# Side-chain swaps in a nanobody against an ABC transporter ATP-binding protein

The surface this nanobody covers is mostly loops, where the target's N-terminal stretch meets segments from much later in the chain. The target is an ABC transporter ATP-binding protein from the Terrabacteria group. Every structure and binding outcome here is computed rather than measured.

Target sequence: MSTVTTNTAQASGGRHEAPTPLLELDGVRAGYGPIEVLHGVDLAVAPGTVMALLGPNGGGKTSTLKICSGILPITQGELRMAGRCVNGAEASDLAKLGVCSIPEGRGIFANLTVRENLWIATGTGSDLAKLEEIAYNRFPILGKRKNQLAGSMSGGEQQMLALSRALGTDPTVLLLDELSMGLAPRIVSQMYDIVGQLVDEGLTILVAEQFARAVLPIADRAALMLHGRVVRVGAPDEIENELSNSYLGG

Starting nanobody: EVQLVESGGGLVQPGRSLTLSCAASGFSAEARYMGWYRQAPGKQRELVAAINSPGTDYADSVKGRFTISRDNAKNSIYLQMNSLRPEDTALYYCAKVPRIGGLPGPADFIDLWGQGTQVTVSS

In silico complex, binder last:
């Protein structure tokens, strides 16, 4: 496991030197069999920030998240976690390093209750009261429905449960793919308010989204991804203007 | 402009107390993960204490003696240091802290520091 003792004796008020990214892709290429879909991706996510990865569907956003979680293998370039190359790491190895994503299908157990889903996520049960408190304070509807089967809940409620389970792993980096998909506007607003709170608490978050408007107010930086490459990284308002030109066709 | 300004350091005798303060400007420290780090002569900068909305974290060497707190009305974070020892002599820094594996991050992951305030405990 990483030992983070360094001799960085610099002391000054305000900003000094950019910190080591917690998650970094350097020239990453990857694909599915003979078909390359990532064509040299450069992306860095600074500690305690939200990076919004934006662009059209099919531009490589989901594949980029799959690289970061160890699901999609790298064919060229480097993936770095906390400054160390982790190429070849399996998904379980990256999870141990604190990379957490909401898996396809939201990762809930549909035939278990809300409470039972939280129980299994703790792994021991000794933290259940803490996890329940955090989950229900963040998402009161989960508390109201704690004895309801997860499979009978709406997609938004299932997403809330999936996020609550992910947070129970004490992640270092949280990967979110299409958090707003298929949700009512009120629920989308609630979910992004929570994402903002999480980054305030020091969590590092990479969010892939098609609909930029909801995520950009809480993002610290945004990256525009087109045709398997990150083509711009910048301030959220700068990238929002470029989205109008790049994939919405105006 | 985003700044952290530490104060309250000084020369004290062993066993005495000091309160350090950190005033944040240019951003709200409310609900943020904030912390105190220290650097003794010839040593690396190390975590002392951190605070966020669910709780506090302390280095083993200061548990029971130091208390971190916040005052949202003053946009400030405090470190109450009781039962001071010569080993606590260091330059103390305030910081915005990233969360690493559920814990406060090591110094090399921090981009925003104050200027530091010196605490000297001499017998």
């Amino acid at each position: 496991m990483s030992t983070v003792t360094t001799n960085t004796a610099q002391a000054s008020g305000g900003r000094h030197e950019a910190p080591t990214p917690l998650l970094e892709l350097d020239g990453v290429r990857a694909g599915y069999g003979p078909i390359e879909v990532l064509h040299g991706v450069d992306l860095a996510v600074a500690p305690g920030t939200v990076m919004a990865l934006l662009g059209p569907n099919g531009g490589g956003k989901t594949s980029t998240l799959k690289i970061c979680s160890g699901i999609l293998p790298i064919t060229q370039g480097e993936l770095r976690m906390a400054g160390r190359c982790v190429n070849g790491a399996e998904a379980s190895d990256l999870a141990k390093l604190g990379v957490c994503s909401i898996p396809e299908g939201r990762g809930i157990f549909a035939n278990l209750t809300v409470r039972e889903n939280l129980w299994i996520a703790t792994g021991t049960g000794s933290d259940l009261a803490k996890l329940e408190e955090i989950a229900y304070n963040r998402f009161p509807i989960l508390g109201k429905r704690k004895n309801q089967l997860a499979g009978s809940m709406s997609g938004g409620e299932q997403q809330m449960l999936a996020l609550s389970r992910a947070l129970g792993t004490d992640p270092t980096v949280l990967l979110l793919d299409e958090l707003s998909m298929g949700l009512a506007p009120r629920i989308v607003s609630q979910m992004y308010d929570i994402v903002g709170q999480l980054v305030d608490e020091g969590l590092t978050i990479l969010v892939a989204e098609q609909f930029a408007r909801a995520v950009l107010p809480i993002a610290d930086r945004a990256a525009l991804m087109l045709h398997g490459r990150v083509v711009r990284v910048g301030a959220p308002d700068e990238i929002e203007n470029e989205l109008s030109n790049s994939y919405l066709g105006g | 402009e985003v700044q952290l300004v530490e104060s309250g350091g000084g020369l004290v005798q062993p066993g005495r107390s000091l309160t350090l303060s950190c005033a944040a400007s240019g951003f709200s420290a409310e609900a943020r993960y904030m912390g105190w780090y220290r650097q003794a002569p010839g040593k690396q900068r190390e975590l002392v204490a951190a605070i966020n909305s669910p709780g506090t974290d302390y280095a083993d060497s200061v548990k029971g003696r130091f208390t971190i707190s916040r005052d949202n009305a003053k946009n400030s974070i405090y470190l109450q240091m009781n039962s001071l020892r010569p080993e606590d002599t260091a330059l103390y820094y305030c910081a915005k802290v990233p969360r690493i594996g559920g814990l406060p991050g090591p110094a090399d992951f921090i981009d925003l520091w104050g200027q530091g305030t010196q605490v000297t405990v001499s017998s």

Numbering runs sequentially along each chain, without an antibody scheme. All swaps are in the binder, and each candidate is built on and compared with the reference, the best design so far.

## 1. Pro106Thr

Statement: Pro106Thr in CDR3 would impair recognition of the target. True?

Prediction: True, recognition would be greatly impaired.

Pro106 has no steady target contact, yet the threonine variant cannot be placed reliably. Contacts do not explain this; proline's rigid ring may help shape the loop.

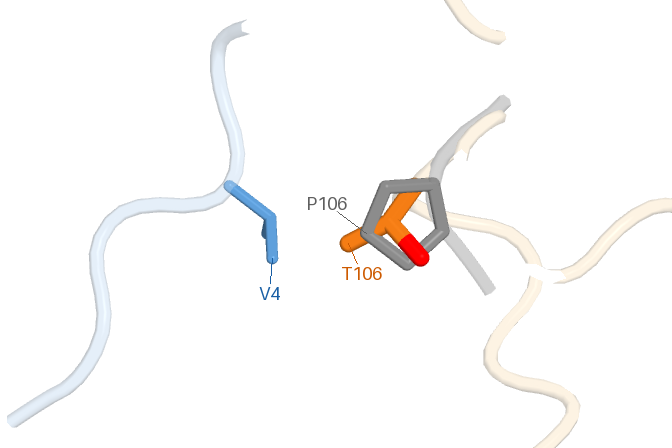
Pro106Thr overlaid on the reference pose near target Val4, with the old side chain gray, the new one orange and target residues blue. Dashes in these pictures mark polar contacts in a single prediction; the description keeps to bonds found in a majority of the models.

## 2. Tyr33Asn

Does Tyr33Asn in CDR1 disrupt association with the target?

Prediction: Yes, association is severely disrupted.

Tyr33 shares a backbone hydrogen bond with target Asp200 and rests against target Glu201. With asparagine, no dependable pose emerges. Asparagine could make the same backbone bond, so the missing aromatic ring is the likelier cause.

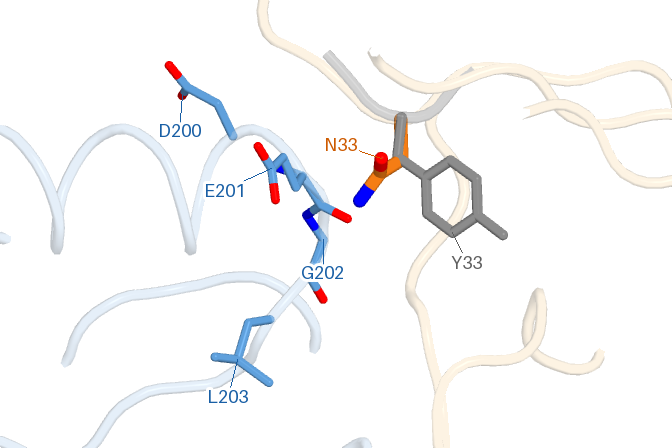
Tyr33Asn overlaid on the reference pose beside target Asp200, Glu201 and Gly202.

## 3. Asn52Gln and Arg99Tyr

Do Asn52Gln in CDR2 and Arg99Tyr in CDR3 leave binding unchanged?

Prediction: No, binding goes down sharply.

Asn52 has no steady contact in this reference, while Arg99 lies against target Gly202, their backbones hydrogen-bonded. The candidate's placement is uncertain. A rigid ring may fit poorly where flexible arginine sits, but either swap could be responsible.

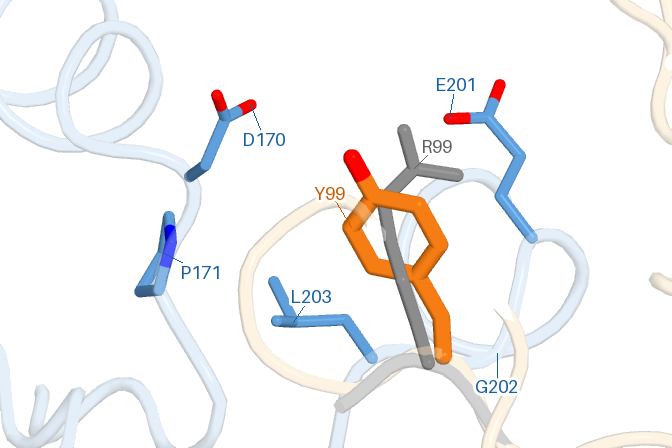
Arg99Tyr overlaid on the reference pose near target Asp170, Glu201 and Gly202.

## 4. Pro98Leu and Pro106Met

Do Pro98Leu and Pro106Met, both in CDR3, improve complementarity at the interface?

Prediction: No, binding worsens greatly.

Pro98 sits against target Pro47, whereas Pro106 lacks a steady partner. Replacing both leaves no trustworthy pose. Proline restricts backbone rotation, so the loop may become too loose, though neither swap is isolated.

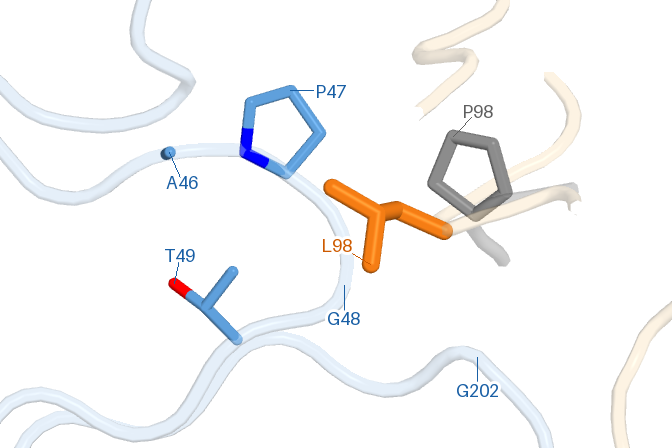
Pro98Leu overlaid on the reference pose near target Pro47, Gly48 and Gly202.

## 5. Val97Gly

Can you tell whether binding gets worse or better with Val97Gly in CDR3?

Prediction: Much worse, most likely.

Val97 only grazes target Gly202, yet glycine leaves the complex poorly defined. So faint a contact explains little. The branched side chain may instead brace the base of the loop.

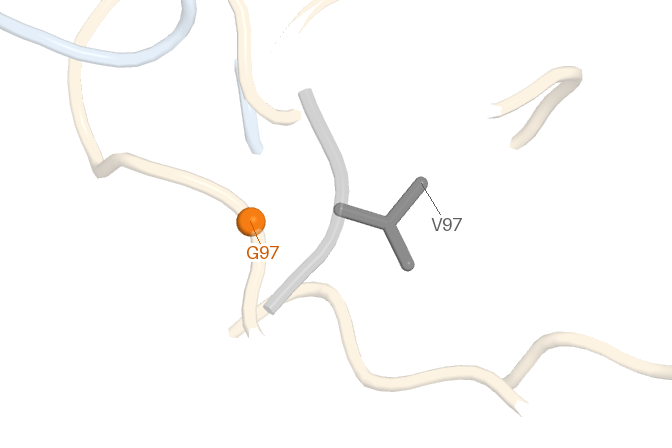
Val97Gly overlaid on the reference pose, with no target residue close enough to draw.

## 6. Pro54Leu and Asp108Glu

What do Pro54Leu in CDR2 and Asp108Glu in CDR3 mean for target engagement?

Prediction: Probably stronger engagement.

Pro54 has no steady contact, but Leu54 leans on target Glu201 in a shifted pose. Glu108, like the aspartate before it, only brushes target Pro19 and Thr20. Leucine against glutamate's nonpolar stem is a plausible gain, although the credit cannot be divided. Both swaps enter the reference.

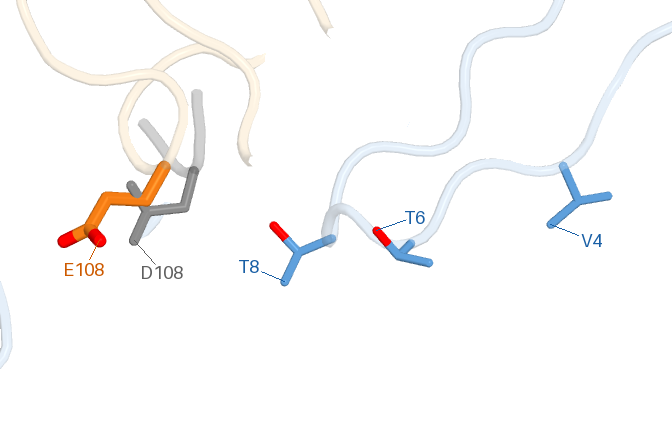
Asp108Glu with target Val4, Thr6 and Thr8.

## 7. Asn52His and Gly102Ser

Statement: Asn52His in CDR2 with Gly102Ser in CDR3 would impair recognition. True?

Prediction: True, recognition would suffer badly.

In the new reference, Asn52 hydrogen-bonds to the backbone of target Glu201, and Gly102 skims target Asp170 and Pro171. The candidate finds no convincing position. Histidine may miss the amide's bond, or serine may strain a turn suited to glycine.

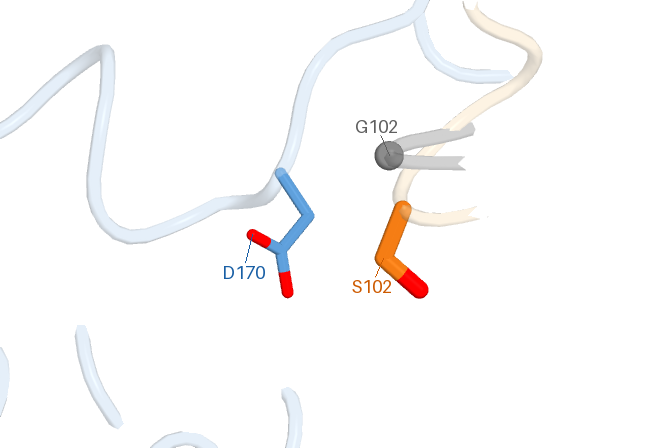
Gly102Ser beside target Asp170.

## 8. Gly101Arg

Does Gly101Arg in CDR3 disrupt association with the target?

Prediction: Yes, and severely.

The backbone of Gly101 hydrogen-bonds to target Thr172. With arginine, the binding arrangement becomes uncertain. Such a close backbone approach probably leaves no room for a long side chain, even a positive one near the target's acidic Asp170.

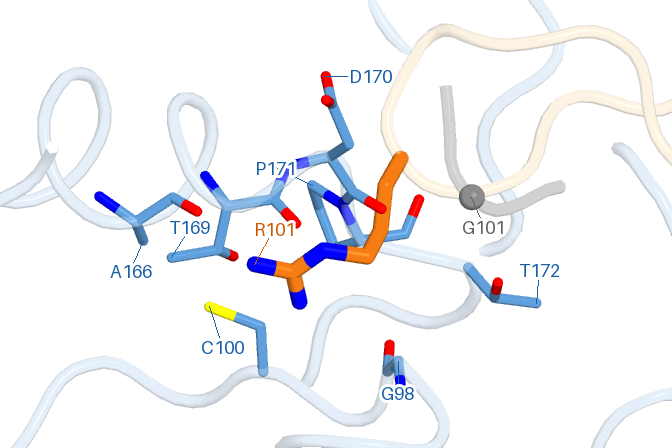
Gly101Arg overlaid on the reference pose near target Asp170, Pro171 and Thr172.

## 9. Ala29Leu and Ala31Asn

Do Ala29Leu and Ala31Asn, both in CDR1, leave binding unchanged?

Prediction: No, binding goes up.

Position 29 has no steady contact before or after. Ala31 lightly touches target Asp200, and Asn31 also grazes target Glu201. A polar amide may suit this acidic patch, but such slight contacts hardly explain the gain. Both swaps are carried forward.

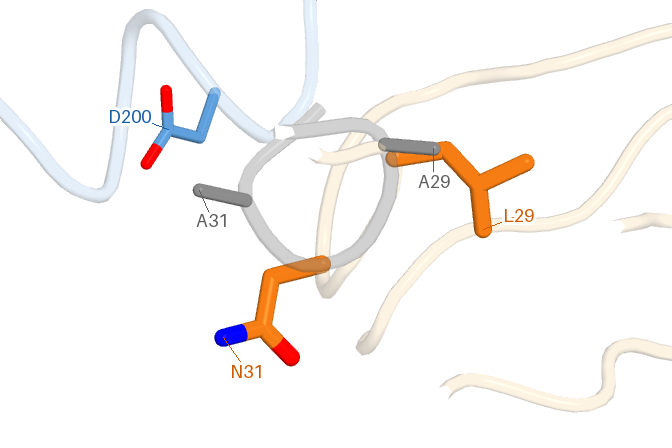
Ala31Asn and Ala29Leu with target Asp200.

## 10. Leu54Pro and Asp111Leu

Do Leu54Pro in CDR2 and Asp111Leu in CDR3 improve complementarity?

Prediction: No, binding is about the same.

Restoring Pro54 gives up that position's contact with target Glu201. As the pose shifts, Leu111 keeps aspartate's contact with target Pro19 and adds target Ala46. A loss and a gain may cancel, or both may be minor. The reference stays.

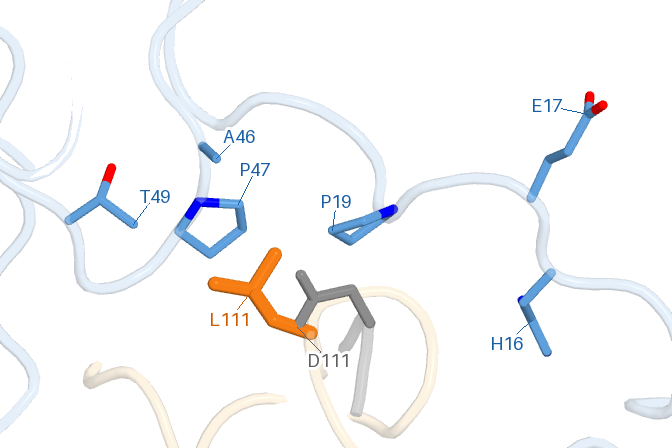
Asp111Leu near target Pro19, Ala46 and Pro47.

## 11. Pro98Ala and Gly102Ala

Does binding get worse or better with Pro98Ala and Gly102Ala in CDR3?

Prediction: Far worse, most likely.

Ala98 still meets target Pro47, and Ala102 presses on target Asp170, which glycine only skims. However, the pose moves and the binder's Ile100 loses its packing against target Thr172. Either swap may reshape the loop, at a cost the new contact does not repay.

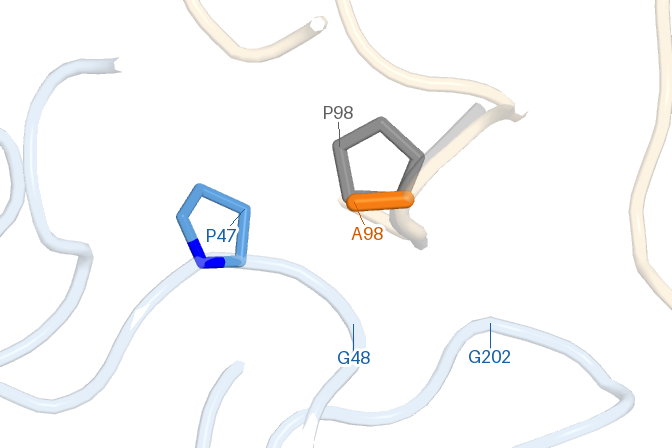
Pro98Ala with target Pro47, Gly48 and Gly202.

## 12. Tyr33Lys and Phe109Leu

What follows for target engagement from Tyr33Lys in CDR1 and Phe109Leu in CDR3?

Prediction: Probably much weaker engagement.

Tyr33 bonds to the backbone of target Asp200 and covers target Glu201 and Gly202. Phe109 nestles among target Thr20, Leu22, Pro47 and Ala82. Without the two rings, no reliable pose is found. Their broad, flat faces may be hard to replace, though the separate effects are unknown.

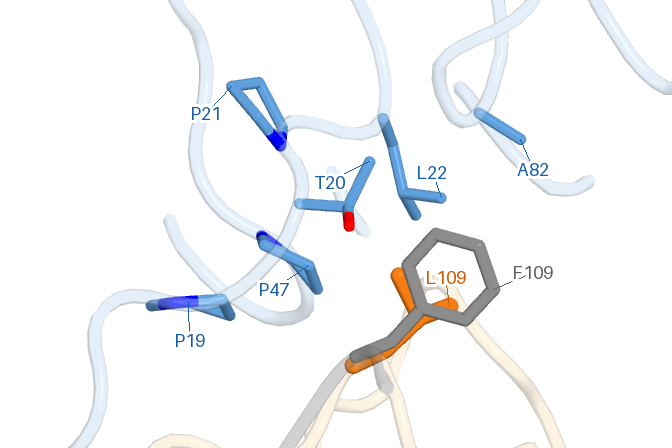
Phe109Leu overlaid on the reference pose among target Thr20, Leu22, Pro47 and Ala82.

## 13. Ile110Ala

Statement: Ile110Ala in CDR3 would impair recognition. True?

Prediction: Not true; recognition would improve.

Ile110 brushes target Glu17 and Pro19; Ala110 brushes only the latter, and the pose shifts. These contacts do not account for the gain. Less bulk may let neighbouring binder residues settle against the target. Ala110 joins the reference.

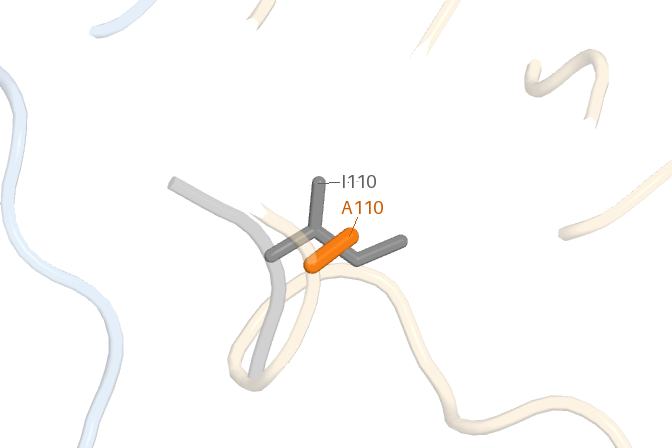
Ile110Ala, with no target residue near enough to draw.

## 14. Tyr33His and Phe109Val

Do Tyr33His in CDR1 and Phe109Val in CDR3 disrupt association?

Prediction: Yes, association is heavily disrupted.

In an altered pose, His33 retains the backbone bond to target Asp200 and the contact with target Glu201, but loses target Gly202. Val109 keeps only target Pro47, giving up Thr20, Leu22 and Ala82. Both smaller residues cover less surface, which probably explains the decline.

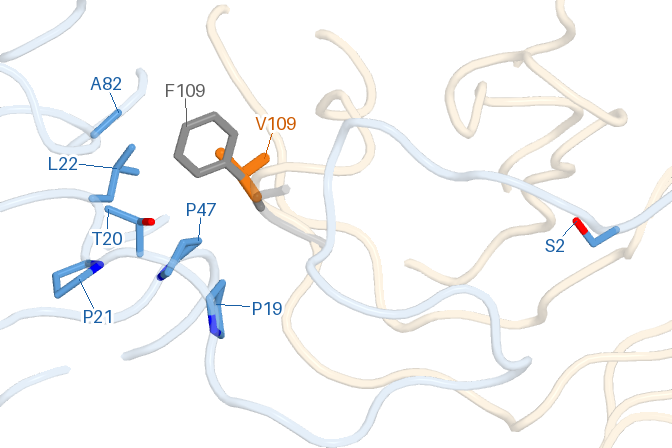
Phe109Val among target Thr20, Leu22, Pro47 and Ala82.

## 15. Arg32Tyr and Ile100Asn

Do Arg32Tyr in CDR1 and Ile100Asn in CDR3 leave binding unchanged?

Prediction: No, binding drops steeply.

Arg32 forms a salt bridge with target Asp200, and Ile100 fits against target Leu22 and Thr172. The candidate cannot be positioned with confidence. Tyrosine lacks the charge for that bridge and asparagine is a poor partner for leucine, so either could cause the loss.

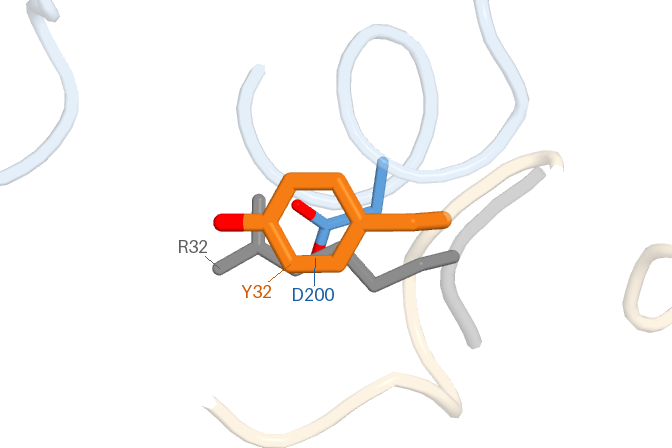
Arg32Tyr overlaid on the reference pose beside target Asp200.

## 16. Arg99Lys and Asp111Glu

Do Arg99Lys and Asp111Glu in CDR3 improve complementarity?

Prediction: No, binding worsens.

Lys99 preserves the backbone bond and packing with target Gly202, and Glu111 still meets target Pro19, although the pose shifts. These unchanged contacts leave the decline unexplained. Both charges are kept, so side-chain shape or length may matter.

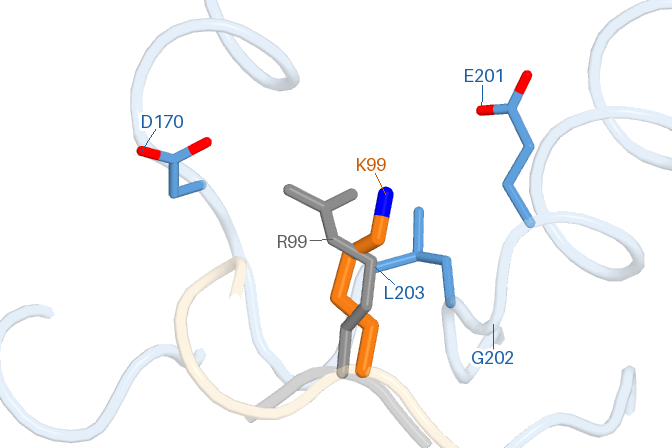
Arg99Lys near target Asp170, Glu201 and Gly202.

## The best design and what the target wants

Candidate 13 is the best overall, carrying Ala29Leu, Ala31Asn, Pro54Leu, Asp108Glu and Ile110Ala. It is predicted to bind far better than the start, with a confidently modelled interface.

Final sequence: EVQLVESGGGLVQPGRSLTLSCAASGFSLENRYMGWYRQAPGKQRELVAAINSLGTDYADSVKGRFTISRDNAKNSIYLQMNSLRPEDTALYYCAKVPRIGGLPGPAEFADLWGQGTQVTVSS

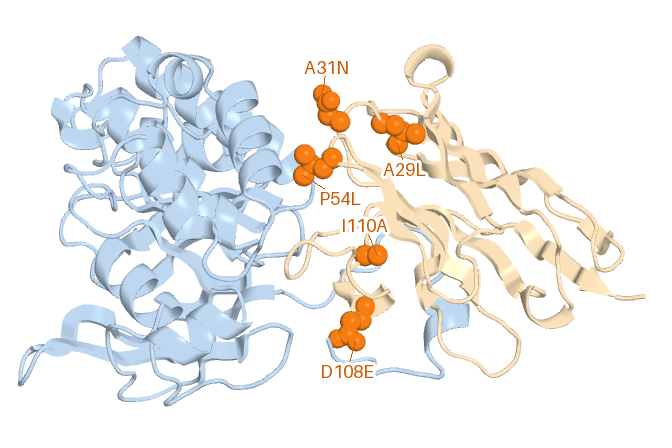
The final complex, with the target pale blue, the binder pale orange and side chains that differ from the start as orange spheres.

Around target Asp200 and Glu201, the predictions favor a binder with positive Arg32, aromatic Tyr33 and the hydrogen-bonding amide of Asn52. Leu54 adds packing there, but appears dispensable when Leu111 is present.

Around target Leu22 and Pro47, they favor nonpolar CDR3 side chains: rigid Pro98, branched Ile100 and the large ring of Phe109, with small Ala110 next door. Hydrogen bonds tie the binder's backbone at Arg99, Gly101 and Glu108 to target Gly202, Thr172 and Thr20, respectively, while binder Lys96 bonds to the backbone of target Gly48.

The predictions disfavor asparagine at binder position 33, glycine at 97, arginine at 101 and threonine at 106. Paired swaps also argue, less directly, against shrinking Phe109 or replacing Arg32, Pro98, Arg99, Ile100 or Gly102. Overall, they favor preserving the residues that probably shape CDR3, even those with little target contact.